# Nanobody edits against a cyanobacterial diphosphokinase

The target was 2-amino-4-hydroxy-6-hydroxymethyldihydropteridine diphosphokinase from Cyanophyceae.

Target sequence: MAILERTDWTAIAVALGSNLGNRVKHLQQAIAQLAALSSIRRLQVSPVYQTPPVGPPQPDYYNACAIAETCLAPHDLLQQLQAIEAAAGRERLQHWGPRTLDLDLLLYGDRQIQTPDLTVPHPYLTQRAFVLIPLAAIAPDWVEPVTGEAIATLAQRLDSTGIERLGSMEALAESP

Starting nanobody, numbered sequentially along the chain: EVQLVESGGGLVQAGGSLRLSCVASGITIRGRLLAWYRQPPGNERDWVATILGDIILYADSVKGRFTVSRDNAKNTLYLQMNSLEPEDTATYYCWDLREQIWGQGTLVTVSS

Predicted starting complex, target first:
Amino acid sequence: MAILERTDWTAIAVALGSNLGNRVKHLQQAIAQLAALSSIRRLQVSPVYQTPPVGPPQPDYYNACAIAETCLAPHDLLQQLQAIEAAAGRERLQHWGPRTLDLDLLLYGDRQIQTPDLTVPHPYLTQRAFVLIPLAAIAPDWVEPVTGEAIATLAQRLDSTGIERLGSMEALAESP
Amino acid sequence: EVQLVESGGGLVQAGGSLRLSCVASGITIRGRLLAWYRQPPGNERDWVATILGDIILYADSVKGRFTVSRDNAKNTLYLQMNSLEPEDTATYYCWDLREQIWGQGTLVTVSS
């Protein structure tokens, strides 16, 4: 039965990152896959940003955020995000090393979730300019449930040195 | 005003082909994330295909039979449907991510 009785749609935020291979293409692929899920609606995507890497020498990241609504429970959503990462050929040879694609669940409604395999809000959300800046571009007024503060306010506190806005996903897709 | 207008639907026998068009106005479709959905009679809309730049994804049920293409000069998205089956009967919609808008749909009926 393809018809679902679910009427419970929960607002979510997801971070996307890539610094290996064709970085734009990996982000575009992830967004296209998210948009294709019947369990995702109202998908909106931030501009793409170029950001310095953390850890060993490696290429700059391209980062973006997406917001949407989902009818999936948090762990089912995590499984879908992990499937999208796997389809991109995730490669992690060392902690903080180059990555084909990262998808991180940032927020799931106003819930605080702590299980062995999932922490929401994401543990470093309020400390990462490369997450908060793109997120503030599309969800400035959303409230982060641990601090009680708006995303735009949290983003303003962080040092954005080295973070460069590259353009919308669509503008980058127009390139020959 | 942003508008999407689908056309090309009709009655076709099983095994046949149709090409659907989605003409956009008020936006330029180049590079945009656009999708085809379908709504079988009495059912919810099902995802069919998505295009973003040169990335194209298809639902498993249509893979190999349907092809999405885009003509930027005509500001038109196409869905070429081959080897049609009765279960492909539906109203077909195009959708634009950025504006969150749907077209009015075009009906495809596949007779057995």
């Amino acid at each position: 039965m393809a018809i679902l009785e679910r009427t419970d749609w929960t607002a979510i935020a997801v971070a996307l990152g890539s610094n290996l291979g064709n970085r734009v293409k990996h982000l575009q692929q992830a967004i296209a896959q998210l948009a294709a899920l019947s369990s995702i609606r109202r998908l909106q995507v931030s501009p793409v940003y170029q950001t310095p890497p953390v850890g060993p020498p490696q290429p700059d990241y391209y980062n973006a955020c997406a917001i949407a609504e989902t009818c999936l429970a948090p762990h089912d959503l995590l499984q879908q995000l992990q499937a999208i990462e796997a389809a991109a050929g995730r490669e992690r040879l060392q902690h903080w090393g180059p990555r084909t694609l990262d998808l991180d669940l940032l927020l799931y409604g106003d819930r605080q979730i702590q299980t062995p395999d999932l922490t929401v809000p994401h543990p470093y959300l309020t400390q990462r300019a490369f997450v908060l800046i793109p997120l503030a571009a599309i969800a400035p007024d959303w409230v982060e449930p641990v601090t009680g503060e708006a995303i735009a306010t949290l983003a303003q506190r962080l040092d954005s040195t080295g973070i460069e806005r590259l353009g919308s996903m669509e503008a980058l897709a127009e390139s020959p | 005003e942003v508008q999407l207008v689908e056309s090309g639907g009709g009655l076709v026998q099983a095994g046949g082909s149709l090409r659907l068009s989605c003409v956009a106005s008020g936006i330029t479709i180049r590079g945009r994330l656009l999708a085809w959905y379908r709504q079988p009679p009495g059912n919810e809309r099902d995802w069919v295909a998505t295009i973003l730049g040169d990335i194209i994804l298809y639902a498993d049920s249509v893979k190999g039979r349907f092809t999405v293409s885009r003509d930027n000069a005509k500001n038109t998205l196409y869905l070429q449907m081959n080897s049609l089956e009765p279960e492909d009967t539906a109203t077909y919609y195009c959708w634009d991510l950025r504006e969150q808008i749907w077209g009015q749909g075009t009906l495809v009926t596949v007779s057995s």

All structures and binding outcomes described here were computed, and none was measured.

## I55Y

The predicted effect of I55Y on target engagement was a large reduction relative to the parent sequence, here the starting design. In the binder's CDR2, Ile55 had rested against the helical target residues Lys25, Gln28 and Gln29. The candidate could not be placed reliably, perhaps because an aromatic ring needed more room.

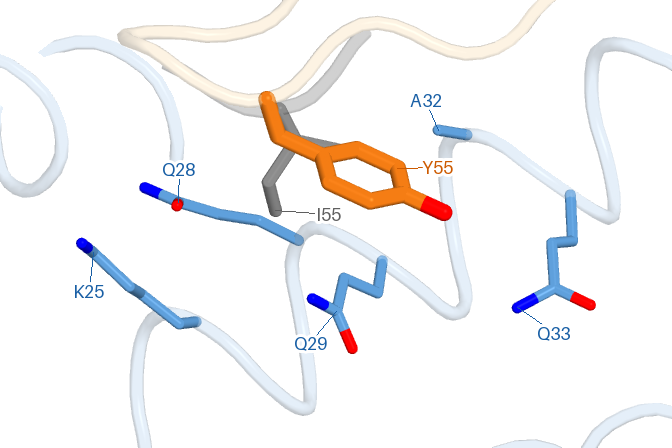
I55Y, with the old side chain gray, the new one orange, and target Lys25, Gln28, Gln29, Ala32 and Gln33 blue. Here and below, any dashes link polar atoms that lie close in one sampled model; the description keeps to bonds found in a majority of the models.

## L33I

Predicted binding strength for the L33I candidate was far lower than for the parent sequence. Leu33 in CDR1 had made nonpolar contact with target Ile31 and Ala35. Isoleucine kept that chemistry but gave no dependable complex, suggesting that branching next to the backbone fitted poorly.

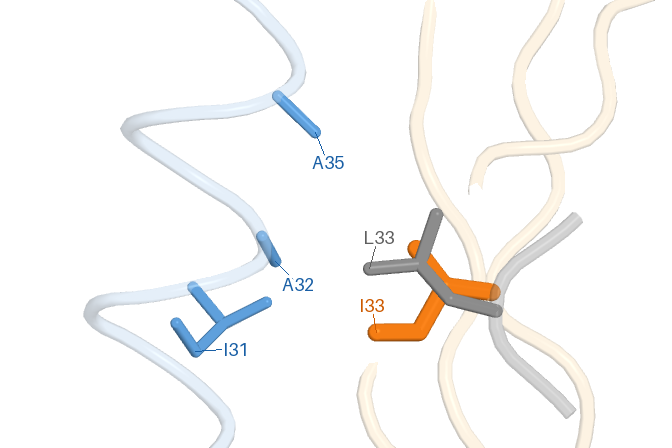
L33I beside target Ile31, Ala32 and Ala35.

## D54N

With D54N, the complex was expected to form far less readily. Asp54 in CDR2 had formed a salt bridge with target Lys25, and the neutral amide left the binder's placement uncertain. The edit may have removed an attraction without supplying anything in exchange.

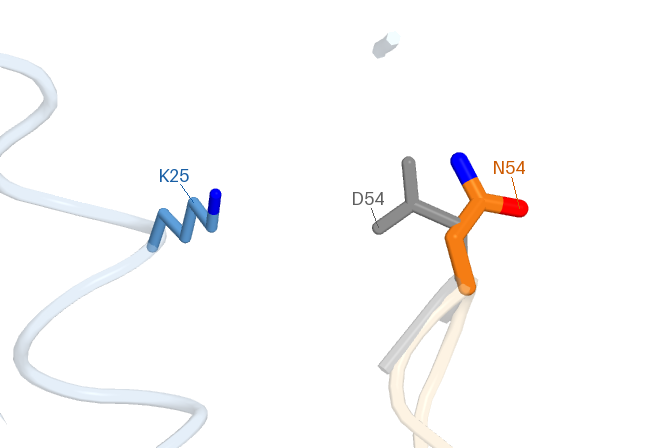
D54N beside target Lys25.

## D54Y

D54Y sharply reduced modelled target engagement. It also removed the charge that paired with target Lys25, and no convincing arrangement emerged. A rigid, bulky ring was apparently no substitute.

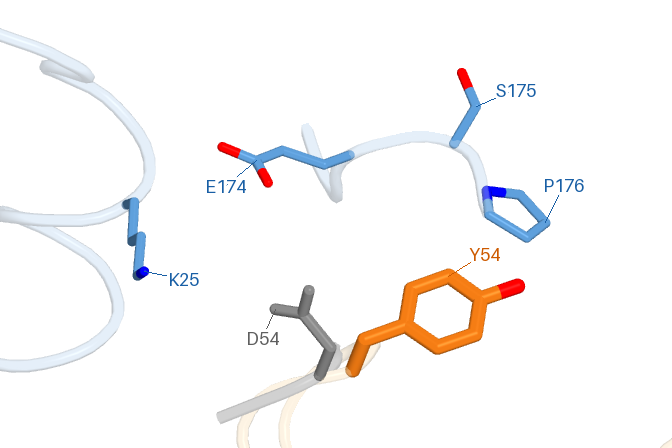
D54Y with target Lys25, Glu174, Ser175 and Pro176.

## T50H

Computed binding for the T50H candidate was much weaker than for the parent sequence. Thr50 in CDR2 had lain against target Ala32. The candidate had no well-defined docking position, possibly because imidazole could not fit so close to the helix.

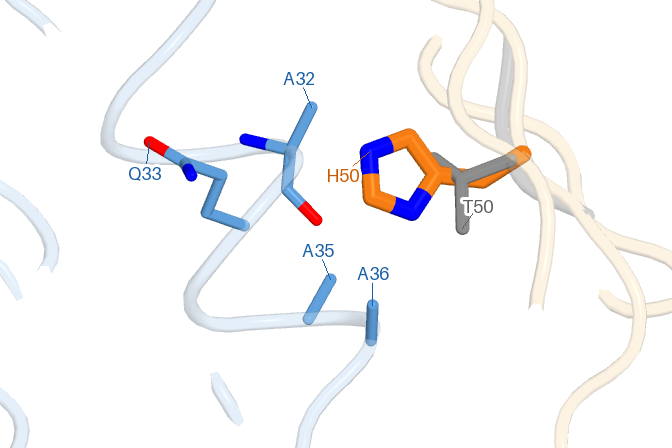
T50H laid onto the parent's pose, with target Ala32, Gln33, Ala35 and Ala36.

## R32N and L52D

With R32N and L52D together, the complex was predicted to form much less readily. Arg32 in CDR1 had contacted target Glu170, and Leu52 in CDR2 had contacted target Gln28. Both replacements made the binder more negative near an acidic residue, but there was no trustworthy structure to confirm repulsion, and neither edit was tested alone.

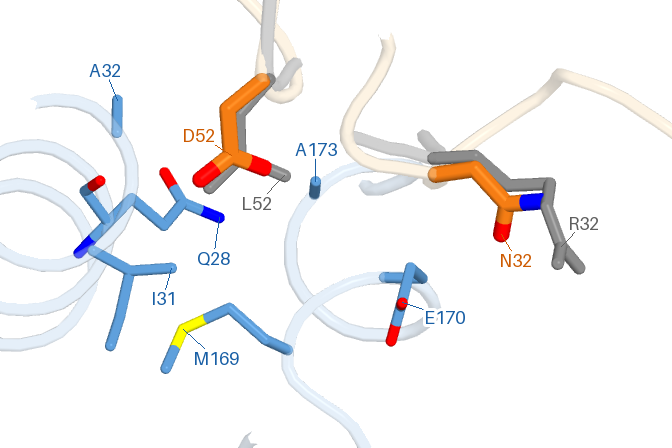
R32N and L52D laid onto the parent's pose, with target residues including Gln28, Ile31 and Glu170.

## L33T

The effect of L33T on predicted engagement was a steep drop. Leucine's contacts with target Ile31 and Ala35 gave way to an unresolved complex. Threonine shares isoleucine's early branching, which again pointed to shape, although polarity may have contributed.

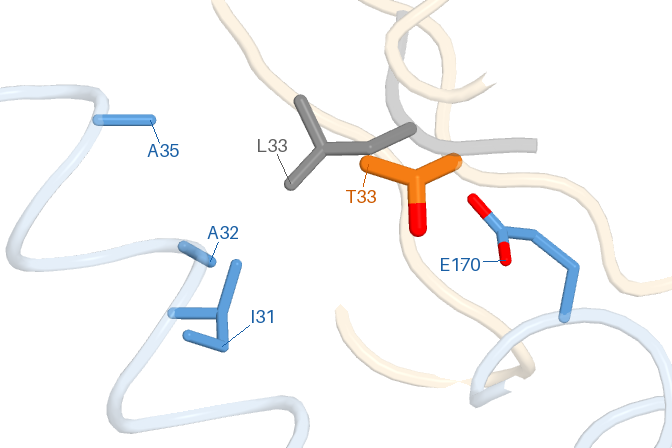
L33T with target Ile31, Ala32, Ala35 and Glu170.

## T50I and L97F

Predicted binding for the candidate with T50I and L97F was far stronger, and it became the parent sequence. Where binder Thr50 had reached only target Ala32, isoleucine also covered Ala35 and Ala36. In CDR3, Leu97 had met target Leu43, whereas Phe97 met Ala35. Better burial of this alanine patch was a plausible cause, but neither edit could be credited separately.

Elsewhere, framework Trp47 gained a hydrogen bond to the backbone of target Ala36, and binder Leu52 reached target Ile31. Binder Leu33 lost its packing against target Ile31 and Ala35, and framework Tyr37 lost its hydrogen bond to the Ala35 backbone.

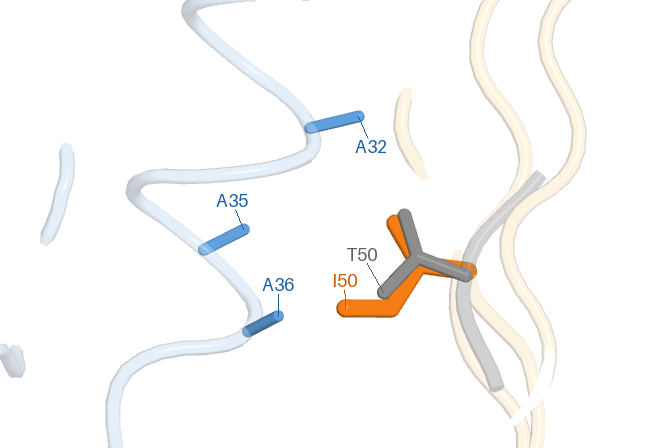
T50I with target Ala32, Ala35 and Ala36.

## R30E

With R30E, the complex was expected to form about as readily, and the edit was not kept. In the new parent sequence, Arg30 in CDR1 formed a salt bridge with target Glu174. Glutamate only grazed target Glu170, while binder Leu33 gained packing and a backbone hydrogen bond there, which may have offset the lost bridge.

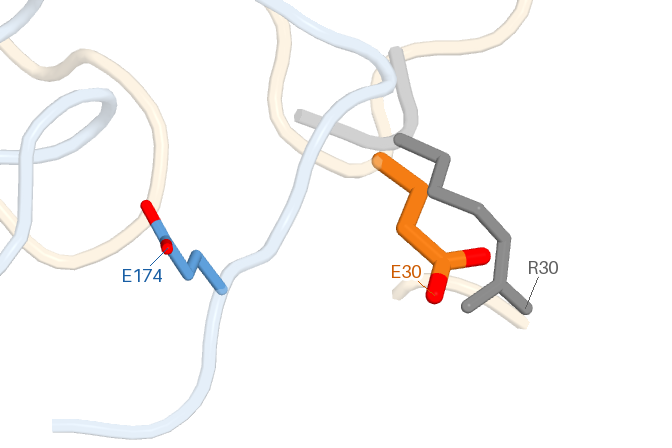
R30E beside target Glu174.

## R30Y and L33Y

Together, R30Y and L33Y greatly reduced predicted engagement. Binder Arg30 had paired with target Glu174, while binder Leu33 had only brushed target Ile31, Leu43 and Glu170. The added rings may have disturbed CDR1, but the candidate's placement was too uncertain to tell.

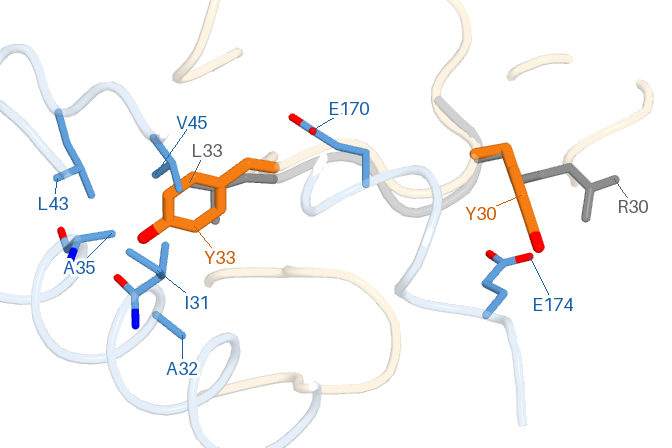
R30Y and L33Y laid onto the parent's pose, with target residues including Ile31, Leu43, Glu170 and Glu174.

## I50R

Modelled binding strength for the I50R candidate fell far below that of the parent sequence. Binder Ile50 had covered target Ala32, Ala35 and Ala36, and arginine yielded no credible complex. As with histidine, a larger polar side chain seemed ill suited to a patch of methyl groups.

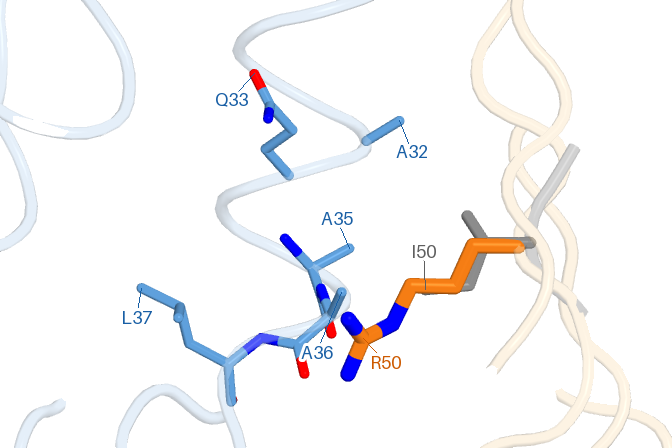
I50R laid onto the parent's pose, with target Ala32, Gln33, Ala35, Ala36 and Leu37.

## I55D

After I55D, the complex was predicted to form far less readily. Binder Ile55 had leaned on target Gln28 and Gln29, and the candidate found no settled orientation. Aspartate probably sacrificed nonpolar contact while adding a charge that was costly to bury.

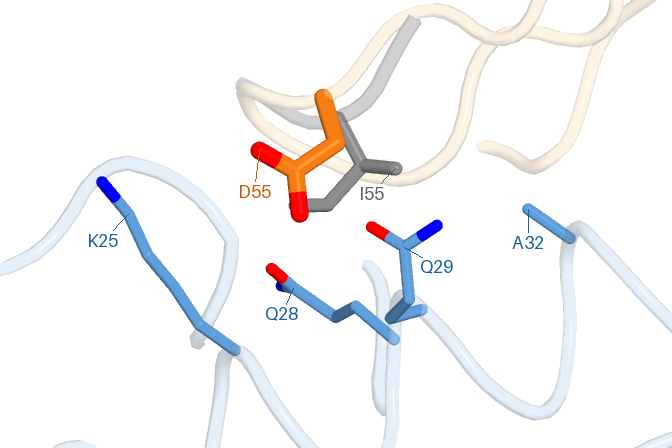
I55D laid onto the parent's pose, with target Lys25, Gln28, Gln29 and Ala32.

## R30Y

R30Y alone caused a large loss of computed engagement. Tyrosine replaced the salt bridge to target Glu174 with no lasting contact, and Gln100 in CDR3 lost its packing against target Arg42. Since R30E had been tolerated, the missing bridge alone did not explain this result.

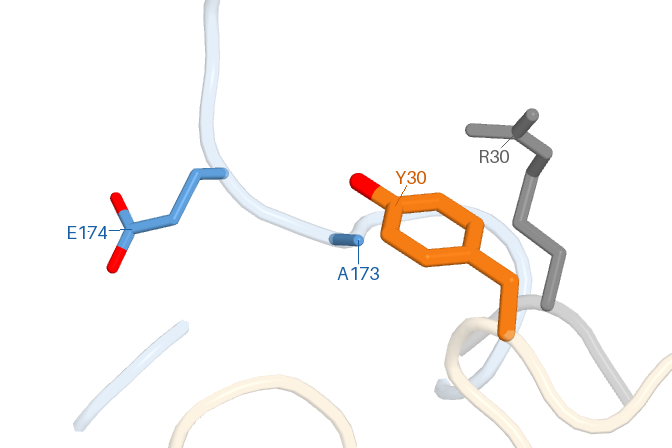
R30Y beside target Ala173 and Glu174.

## D54M

Predicted binding strength for the D54M candidate was higher than for the parent sequence, and the edit was carried forward. By this stage, binder Asp54 only skimmed target Lys25 and Ala173. Methionine lay against Lys25, and its backbone hydrogen-bonded to target Gln28. A flexible nonpolar chain may have suited lysine's hydrocarbon stem, although asparagine and tyrosine had been tested in a different parent, which still had a salt bridge to lose.

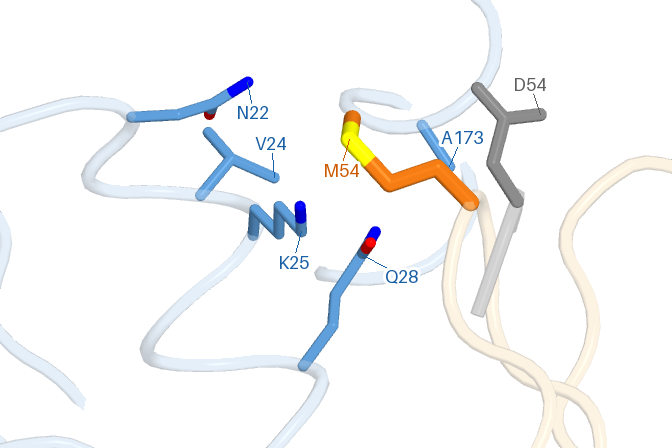
D54M with target Asn22, Val24, Lys25, Gln28 and Ala173.

## F97M

With F97M, the complex was expected to form less readily, so phenylalanine stayed. Methionine traded contact with target Ala35 for contact with target Leu43 and Val45. This suggested that a ring on the alanine patch was worth more than a flexible chain beside it.

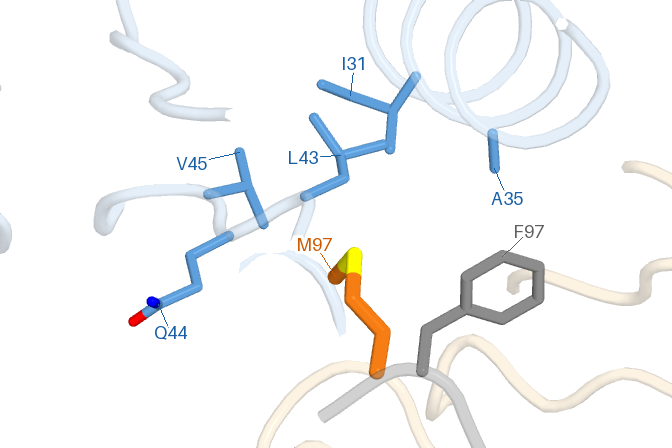
F97M with target Ile31, Ala35, Leu43, Gln44 and Val45.

## I55V

I55V improved predicted target engagement and entered the parent sequence. Binder Ile55 had touched target Lys25, Gln28 and Gln29, while valine kept only the glutamines. The contacts did not explain the gain, though a smaller side chain may have fitted more easily beside binder Met54.

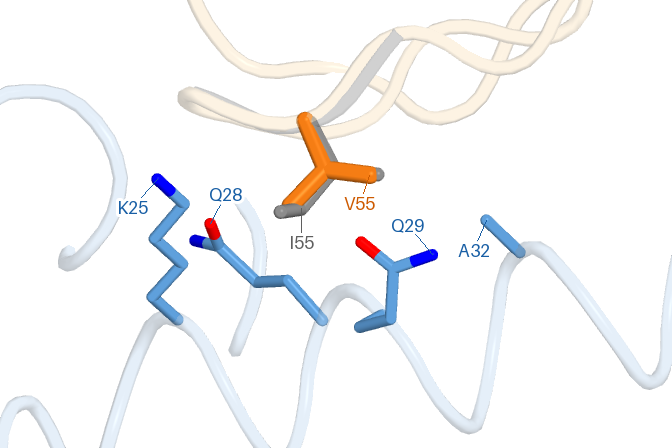
I55V with target Lys25, Gln28, Gln29 and Ala32.

## R98S

Computed binding for the R98S candidate was roughly level with the parent sequence, which was retained. Arg98 in CDR3 had formed a salt bridge with target Glu170, which serine scarcely reached. The bridge apparently added little, as is common when water competes for charged groups.

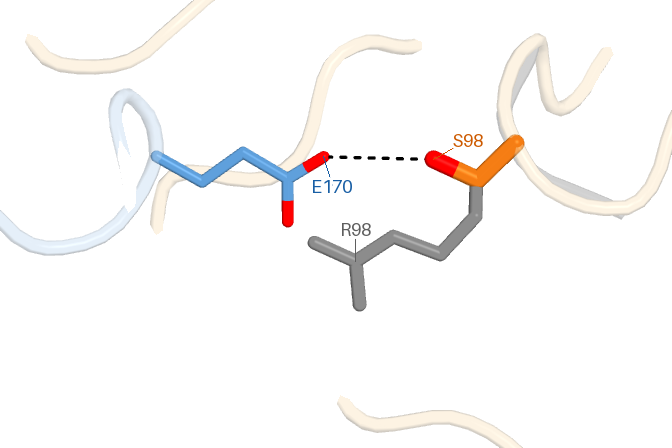
R98S beside target Glu170.

## The resulting design

The best design carried T50I, D54M, I55V and L97F. It was predicted to bind far better than the starting nanobody, and its interface was modelled with confidence.

Final sequence: EVQLVESGGGLVQAGGSLRLSCVASGITIRGRLLAWYRQPPGNERDWVAIILGMVILYADSVKGRFTVSRDNAKNTLYLQMNSLEPEDTATYYCWDFREQIWGQGTLVTVSS

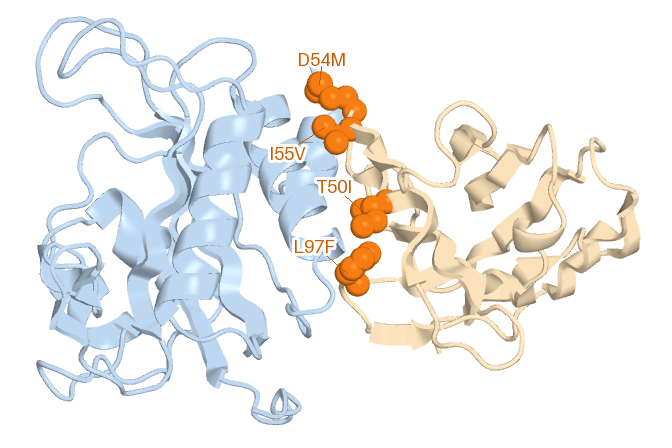
The final complex, with the target pale blue, the binder pale orange and the side chains that differ from the start as orange spheres.

## What this target wants from a binder

The predictions favored close nonpolar coverage of the target's helical surface from Lys25 to Ala36, mostly by CDR2. The preferred binder residues were aliphatic Ile50 and aromatic Phe97 on the alanine patch, flexible Met54 against target Lys25, and small Val55 against target Gln28 and Gln29. Binder Trp47, Leu52 and Leu57 completed this surface, and Gln100 hydrogen-bonded to target Arg42, but none of these was varied alone.

CDR1 lay against target Glu170 and Glu174, with leucine favored at binder position 33. The salt bridges from binder Arg30 and Arg98 each appeared replaceable, though without gain.

The predictions disfavored histidine or arginine at binder position 50, tyrosine or aspartate at 55, isoleucine or threonine at 33, tyrosine at 30 and methionine at 97. In the starting design, they also argued against asparagine or tyrosine at 54 and against combining R32N with L52D.